The starting design is a 67-residue minibinder with four helices, modelled against a HEPN domain-containing protein from unclassified Candidatus Bathyarchaeota.

Target: MSGERVNLLKDRARVFLELAEELRGRGRLDLAMFNVDQAFQLRVKATMLRLLGVIPRIHGVRGLLGMLVRRLAPRGGDGSYELHKEV

Starting binder: MSKEEIKKAIEELSQSGDPAAQILRKLLIQKYGPYLGNEEEAFKSGVEIFREYSDEEIDEALEAIIS

Predicted complex (target, then binder):
């Protein structure tokens, strides 16, 4: 059941990727970039559905990349290389 | 994020032989490449994630940032 929905999301992501490649071939890098972003958003949702059984509300890849940078920042285990953060 | 923070993350990931780290590096390039002045590289990087890595490798990389 959830495997079918996961595969549907992956398939939709592939369609967006195909569109992105077509648009790049037409010289529309701007639209190609938008479509590769859409592809990746759907691919993330597929993985979340597989892992969690639900798709949380994610408004873009930006949030995930913020989490990635955050995970890399504490690699030293105490923040000894942590830059001053402006909040 | 600052350009310096993004570049540092990309550089750190480049030092790993792990496929998950390389996928995450390419994801950063895809998302922030236009901000860094490298829009063509950003597009290519995004396509490479889908074309050069298995679904299992992509899942593993995404699990690392979702968890």

The binder's first two helices lie against target Leu65, Leu68, Val69 and Leu72. Its third sets Phe43 and Phe50 against the target's helices, and its fourth brings acidic side chains to target Lys10, Arg43 and Arg50. All structures and binding effects here come from computation rather than measurement. Each mutant is made from the running best, initially this design.

Binder Ile66, in helix 4, rests against target Met48. Does p.Ile66Leu reduce the binder's affinity for the target?

No, it raises predicted affinity, and this mutant becomes the running best. Leucine keeps the contact and also reaches target Leu64, so its different branching may suit this hydrophobic patch.

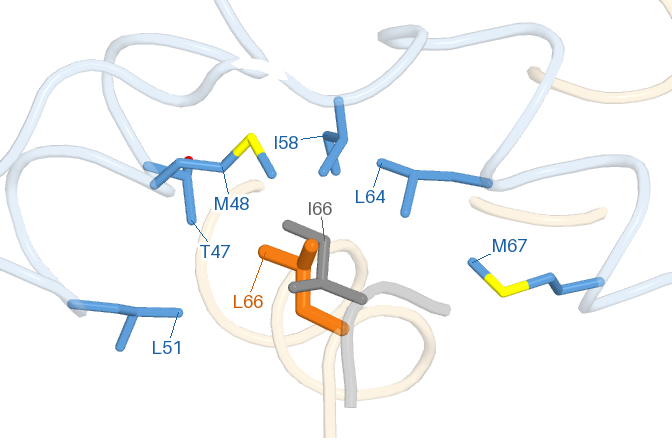
The p.Ile66Leu site near target Met48 and Leu64, with the old side chain gray, the new one orange and target residues blue. In every panel, a dashed line is a polar contact in that particular model; the discussion ignores those that don't recur across predictions.

Binder Lys31, in helix 2, forms a salt bridge with target Asp37 and lies against Leu65 and the similarly charged Arg62. Does binding rise after p.Lys31Pro?

No, predicted binding falls sharply, and the substitution is dropped. Proline touches target Val61 and Leu65 but makes no salt bridge. Lacking a backbone amide hydrogen, it probably disturbs the helix, which may matter more than the lost charge.

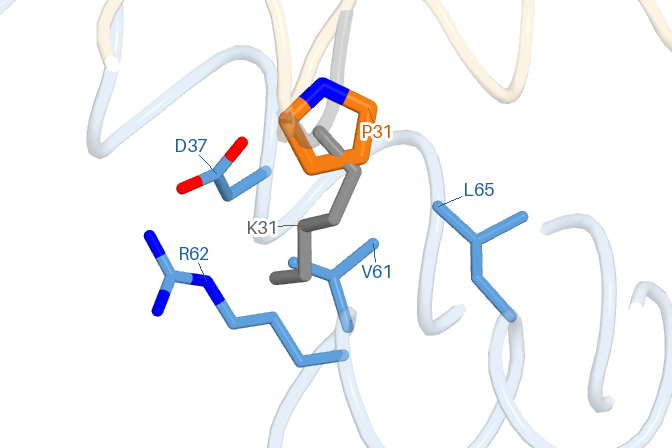
The p.Lys31Pro site with target Asp37, Val61, Arg62 and Leu65.

Binder Glu39, in helix 3, touches target Leu29 and Met33. Is the p.Glu39Asp mutant a worse binder than the running best?

Yes, it is predicted to bind worse, so Glu39 stays. The shorter aspartate keeps only target Leu29. That lost contact need not be the cause, since aspartate also favors helices less and holds its charge nearer the backbone.

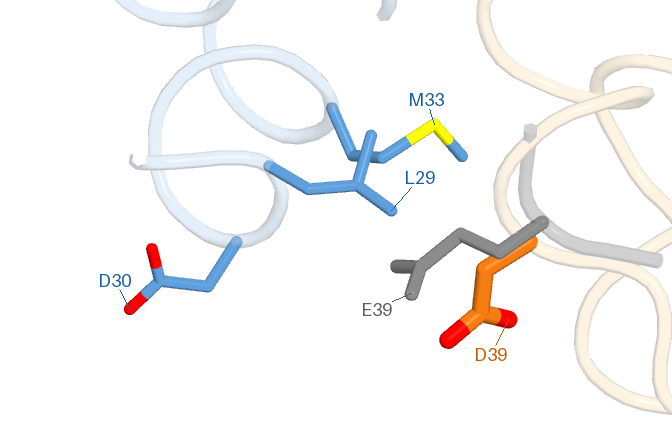
The p.Glu39Asp site with target Leu29, Asp30 and Met33.

Binder Ser16, in a loop, has no stable target contact, while in helix 3 Glu39 touches target Leu29 and Met33, and Ile49 meets target Phe40. Does p.Ser16Lys + p.Glu39Pro + p.Ile49Val reduce affinity?

No, predicted affinity is about the same, and the running best stands. Lys16 finds no partner, Pro39 keeps only target Leu29, and Val49 loses its contact. The link from position 39 to target Met33 therefore seems dispensable.

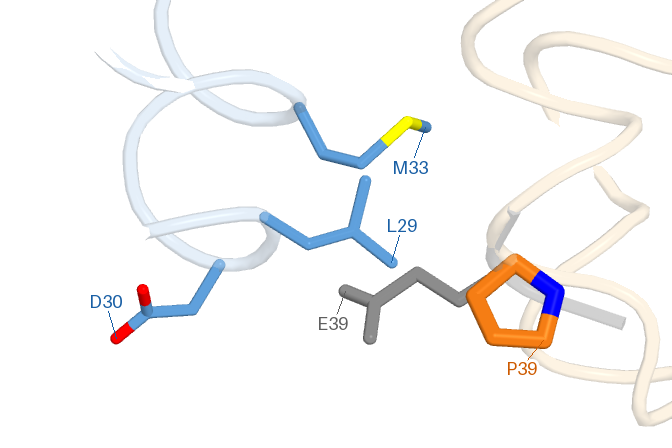
The p.Glu39Pro site with target Leu29, Asp30 and Met33.

Binder Glu5, in helix 1, grazes target Val69, Ala73 and Arg75, and Val47, in helix 3, touches target Glu21. Binder Asp59, in helix 4, forms salt bridges with target Lys10, Arg43 and Arg50 and a hydrogen bond with Thr47. Does binding rise after p.Glu5Tyr + p.Val47Trp + p.Asp59Gln?

No, predicted binding falls steeply, and the mutant is discarded. It cannot be placed reliably on the target, so its contacts are unknown. Losing Asp59's charge or crowding the interface with tryptophan could be responsible, but no substitution is tested separately.

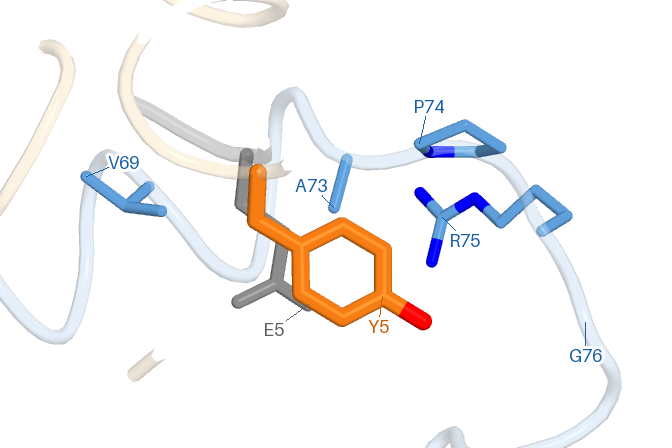
The p.Glu5Tyr site with target Val69, Ala73 and Arg75.

Binder Lys31 pairs with target Asp37 beside Arg62, binder Leu66 touches target Met48 and Leu64, and the binder's terminal Ser67 brushes target Arg71. Does p.Lys31Glu + p.Leu66Ile + p.Ser67Gln make a worse binder than the running best?

No, it is predicted to bind better, and all three substitutions are carried forward. Glu31 forms a salt bridge with target Arg62, though it sits near the negative Asp37. The restored Ile66 meets target Thr47, Met48 and Leu51, while Gln67 has no lasting contact. Turning repulsion from target Arg62 into attraction is a plausible reason, but the credit cannot be divided.

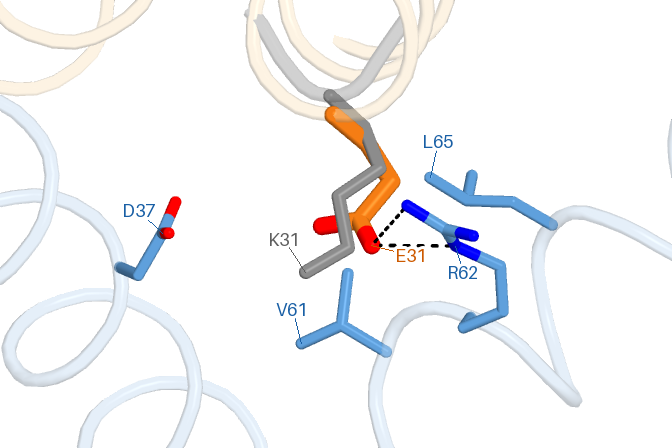
The p.Lys31Glu site with target Asp37, Arg62 and Leu65.

Binder Ala21, in helix 2, has no regular partner, Glu31 pairs with target Arg62, and Asp59 pairs with target Lys10, Arg43 and Arg50. Does p.Ala21Asn + p.Glu31Leu + p.Asp59Glu reduce affinity?

No, modelled affinity hardly moves, and the mutant is not kept. Asn21 stays uninvolved, Leu31 lies against target Arg62 and Leu65, and Glu59 keeps both target arginines but loses Lys10. Packing may replace the salt bridge at position 31, while position 59 retains its negative charge.

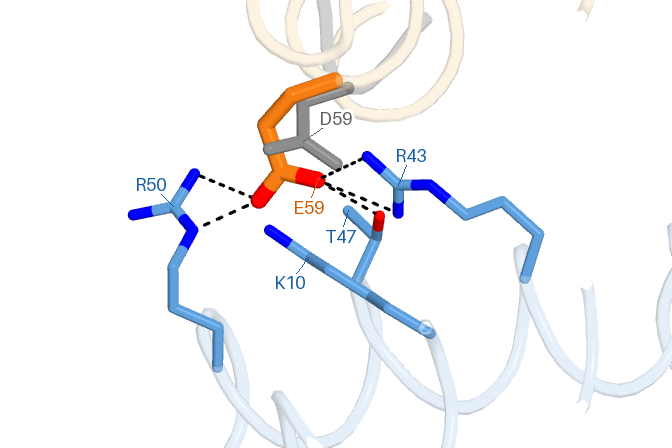
The p.Asp59Glu site with target Lys10, Arg43, Thr47 and Arg50.

Binder Phe43, in helix 3, nestles among target Ala20, Glu21, Arg24, Leu29, Ala32 and Met33. Does binding rise after p.Phe43Tyr?

No, predicted binding stays flat, and Phe43 remains. Tyrosine fills much the same site, gaining target Val36 and losing Glu21. The shared aromatic ring probably does the work, with little added by the hydroxyl.

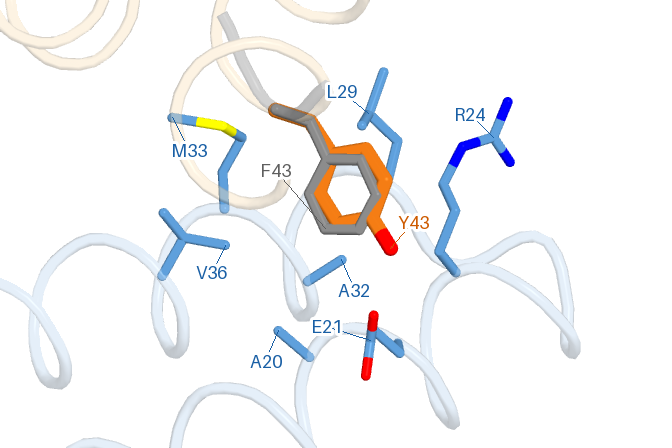
The p.Phe43Tyr site with target Ala20, Arg24, Leu29, Met33 and Val36.

Binder Glu63, in helix 4, forms a salt bridge with target Arg50 and touches Leu51. Is the p.Glu63Arg mutant a worse binder than the running best?

No, it is predicted to bind about as well, and it is not adopted. Arginine still touches target Leu51 but puts a positive charge near Arg50. The original salt bridge apparently contributes little, perhaps because water screens it.

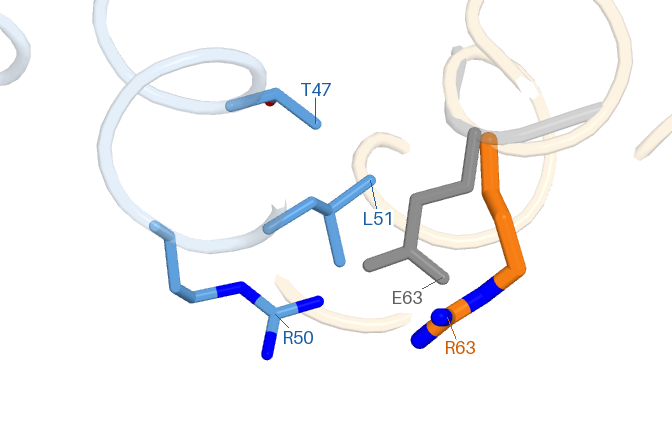
The p.Glu63Arg site with target Thr47, Arg50 and Leu51.

In binder helix 1, Glu12 grazes target Leu72 and Leu13 rests on it, while Ala42, in helix 3, meets target Met33. Does p.Glu12Asp + p.Leu13Tyr + p.Ala42Thr reduce affinity?

Yes, it greatly reduces predicted affinity, and the running best stands. Asp12 loses contact, Tyr13 touches target Leu68 and Leu72, and Thr42 keeps target Met33. Elsewhere, binder Ala9 loses target Leu72 and binder Gln30 loses its hydrogen bond to target Asp37. The bulky tyrosine may displace helix 1, though aspartate and threonine could also weaken their helices.

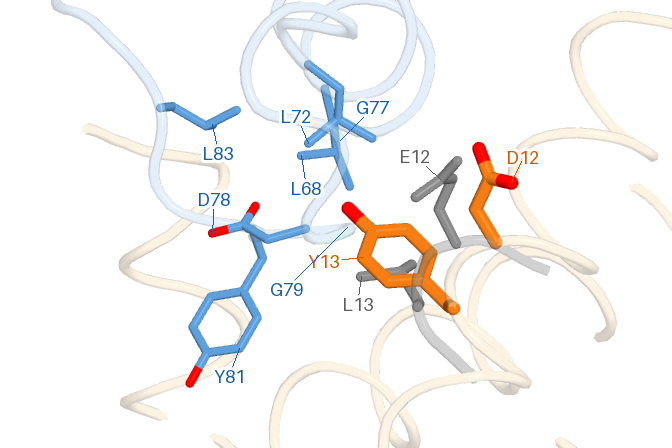
The p.Glu12Asp + p.Leu13Tyr sites with target Leu68 and Leu72.

In binder helix 2, Gln30 hydrogen-bonds to target Asp37 and Glu31 pairs with target Arg62, while Ala64, in helix 4, skims target Arg71. Does binding rise after p.Gln30Phe + p.Glu31Ala + p.Ala64Glu?

No, computed binding stays level, and nothing is carried forward. Phe30 spreads over target Met33, Val36, Asp37 and Phe40, Ala31 makes a backbone hydrogen bond with target Arg62, and Glu64 remains marginal. New packing may offset the lost side-chain interactions.

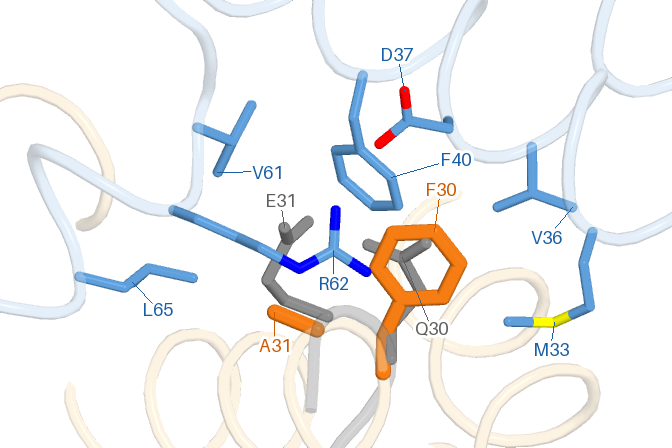
The p.Gln30Phe + p.Glu31Ala sites with target Met33, Asp37, Phe40 and Arg62.

Binder Glu39 still lies against target Leu29 and Met33. Does p.Glu39Arg make a worse binder than the running best?

No, predicted binding is about the same, and Glu39 stays. Arginine keeps only target Leu29, just as aspartate does. The aspartate penalty thus probably reflects something particular to that short, acidic residue, which the contacts do not explain.

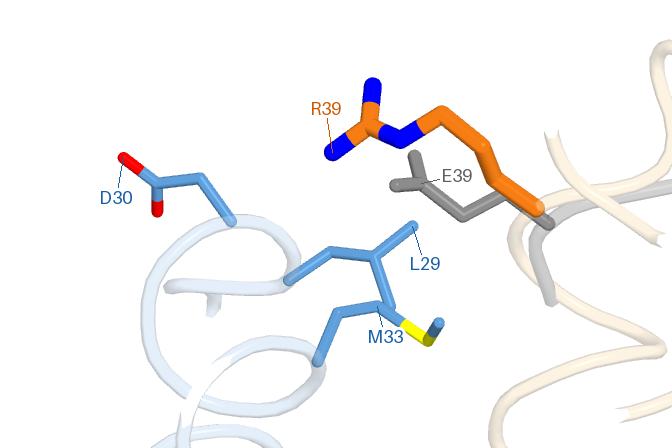
The p.Glu39Arg site with target Leu29, Asp30 and Met33.

Binder Arg25, in helix 2, has no consistent target contact, Gln30 bonds to target Asp37, and Glu39 touches target Leu29 and Met33. Does p.Arg25Glu + p.Gln30Ala + p.Glu39Ser reduce affinity?

No, it leaves predicted affinity much as it is, and the running best is unchanged. Glu25 gains no partner, Ala30 only brushes target Met33, and Ser39 keeps target Leu29. The hydrogen bond from position 30 appears to be optional.

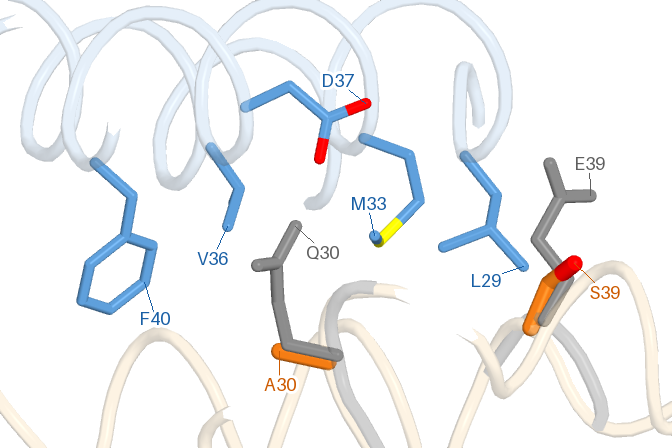
The p.Gln30Ala + p.Glu39Ser sites with target Leu29, Met33 and Asp37.

Binder Glu12 just reaches target Leu72, Glu31 pairs with target Arg62, and Ser54, in a binder loop, has no settled partner. Does binding rise after p.Glu12Ile + p.Glu31Leu + p.Ser54Asp?

No, modelled binding stays flat, and the mutant is set aside. Ile12 rests on target Leu72, Leu31 meets target Arg62 and Leu65, and Asp54 adds no contact. Again, nonpolar packing may compensate for the missing salt bridge.

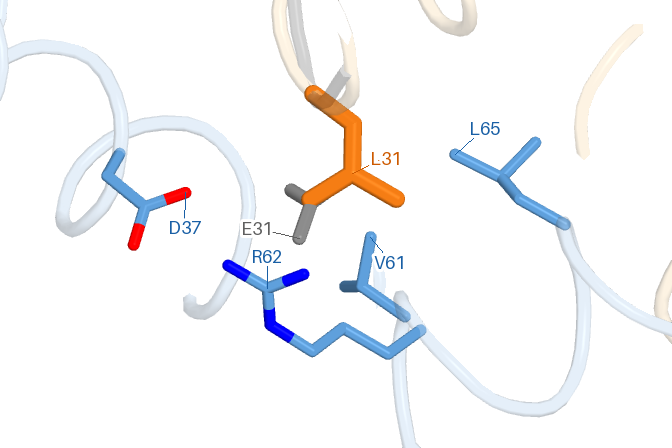
The p.Glu31Leu site with target Asp37, Arg62 and Leu65.

Binder Leu24, in helix 2, touches target Leu68. In helix 4, Asp59 pairs with target Lys10, Arg43 and Arg50, and Leu62 sits against target Arg43, Val44 and Thr47. Is the p.Leu24Phe + p.Asp59Asn + p.Leu62Ala mutant a worse binder than the running best?

Yes, it is predicted to bind far worse and is discarded. Phe24 keeps target Leu68, Asn59 hydrogen-bonds to target Arg43 and Thr47 without salt bridges, and Ala62 reaches only target Thr47. Losing both charge and packing probably loosens helix 4, though the larger Phe24 may also contribute.

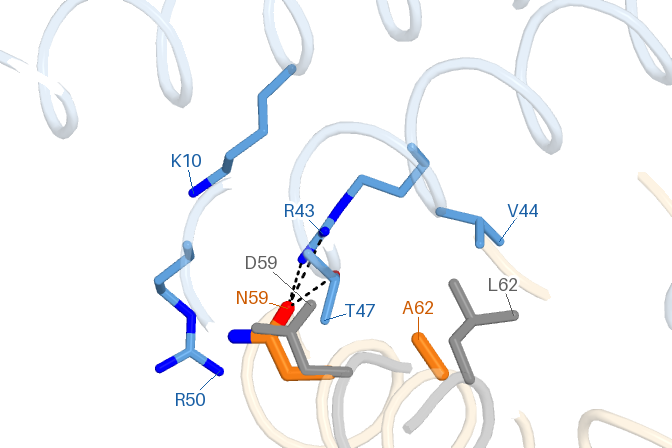
The p.Asp59Asn + p.Leu62Ala sites with target Lys10, Arg43, Val44, Thr47 and Arg50.

Binder Gln30 bonds to target Asp37, Glu39 touches target Leu29 and Met33, and Glu57, in binder helix 4, has no stable contact. Does p.Gln30His + p.Glu39Pro + p.Glu57Asp reduce affinity?

No, predicted affinity is essentially unchanged, and the running best stands. His30 keeps the hydrogen bond and adds target Met33, Val36 and Phe40, Pro39 only grazes the old partners, and Asp57 stays uninvolved. Positions 30 and 39 again seem tolerant.

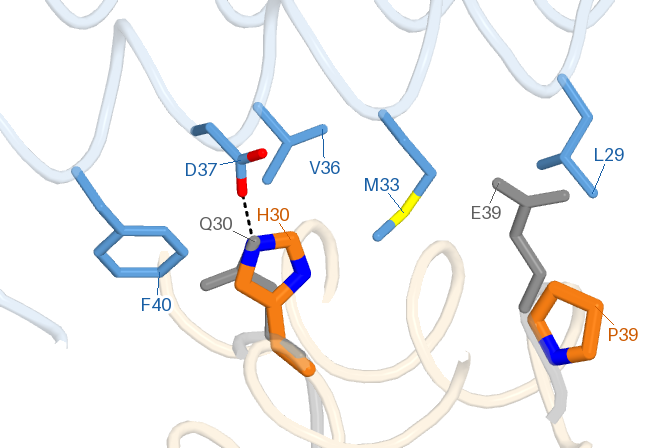
The p.Gln30His + p.Glu39Pro sites with target Leu29, Met33, Asp37 and Phe40.

The overall best is the starting design with p.Lys31Glu + p.Ser67Gln, position 66 having returned to isoleucine. It is predicted to bind far better than the start, with a confidently modelled interface.

Final binder: MSKEEIKKAIEELSQSGDPAAQILRKLLIQEYGPYLGNEEEAFKSGVEIFREYSDEEIDEALEAIIQ

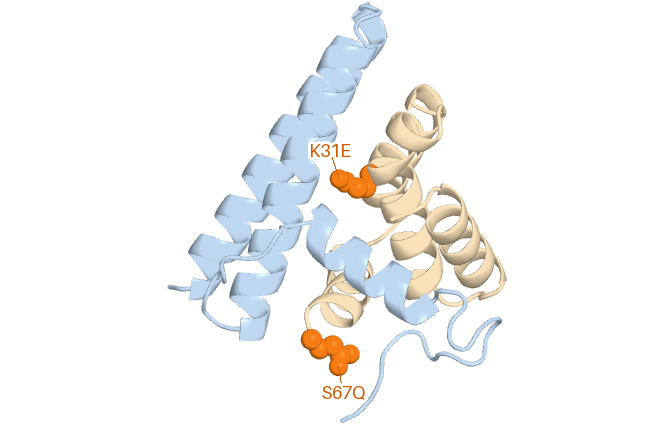
The final complex, with the target pale blue, the binder pale orange and the side chains of p.Lys31Glu + p.Ser67Gln as orange spheres.

Against this target, the predictions favor a broad hydrophobic face with well-placed acidic residues. Aromatic rings at binder positions 43 and 50 carry much of the modelled packing, and tyrosine also serves at 43. Leucines at 13, 24, 27, 28 and 62 and isoleucine or leucine at 66 extend that face, although several of these positions are never varied. Position 59 appears to need aspartate or glutamate facing target Arg43 and Arg50: both mutants that neutralize it fare far worse, though each carries other substitutions.

Beside target Arg62, the predictions favor glutamate over lysine at binder position 31, with leucine and alanine comparable to glutamate, all judged in combined mutants. Binder positions 30, 39 and 63 allow more freedom. The predictions argue against proline at 31 and aspartate at 39 and, less certainly, against bulky aromatics at 13 or 47 and a small side chain at 62.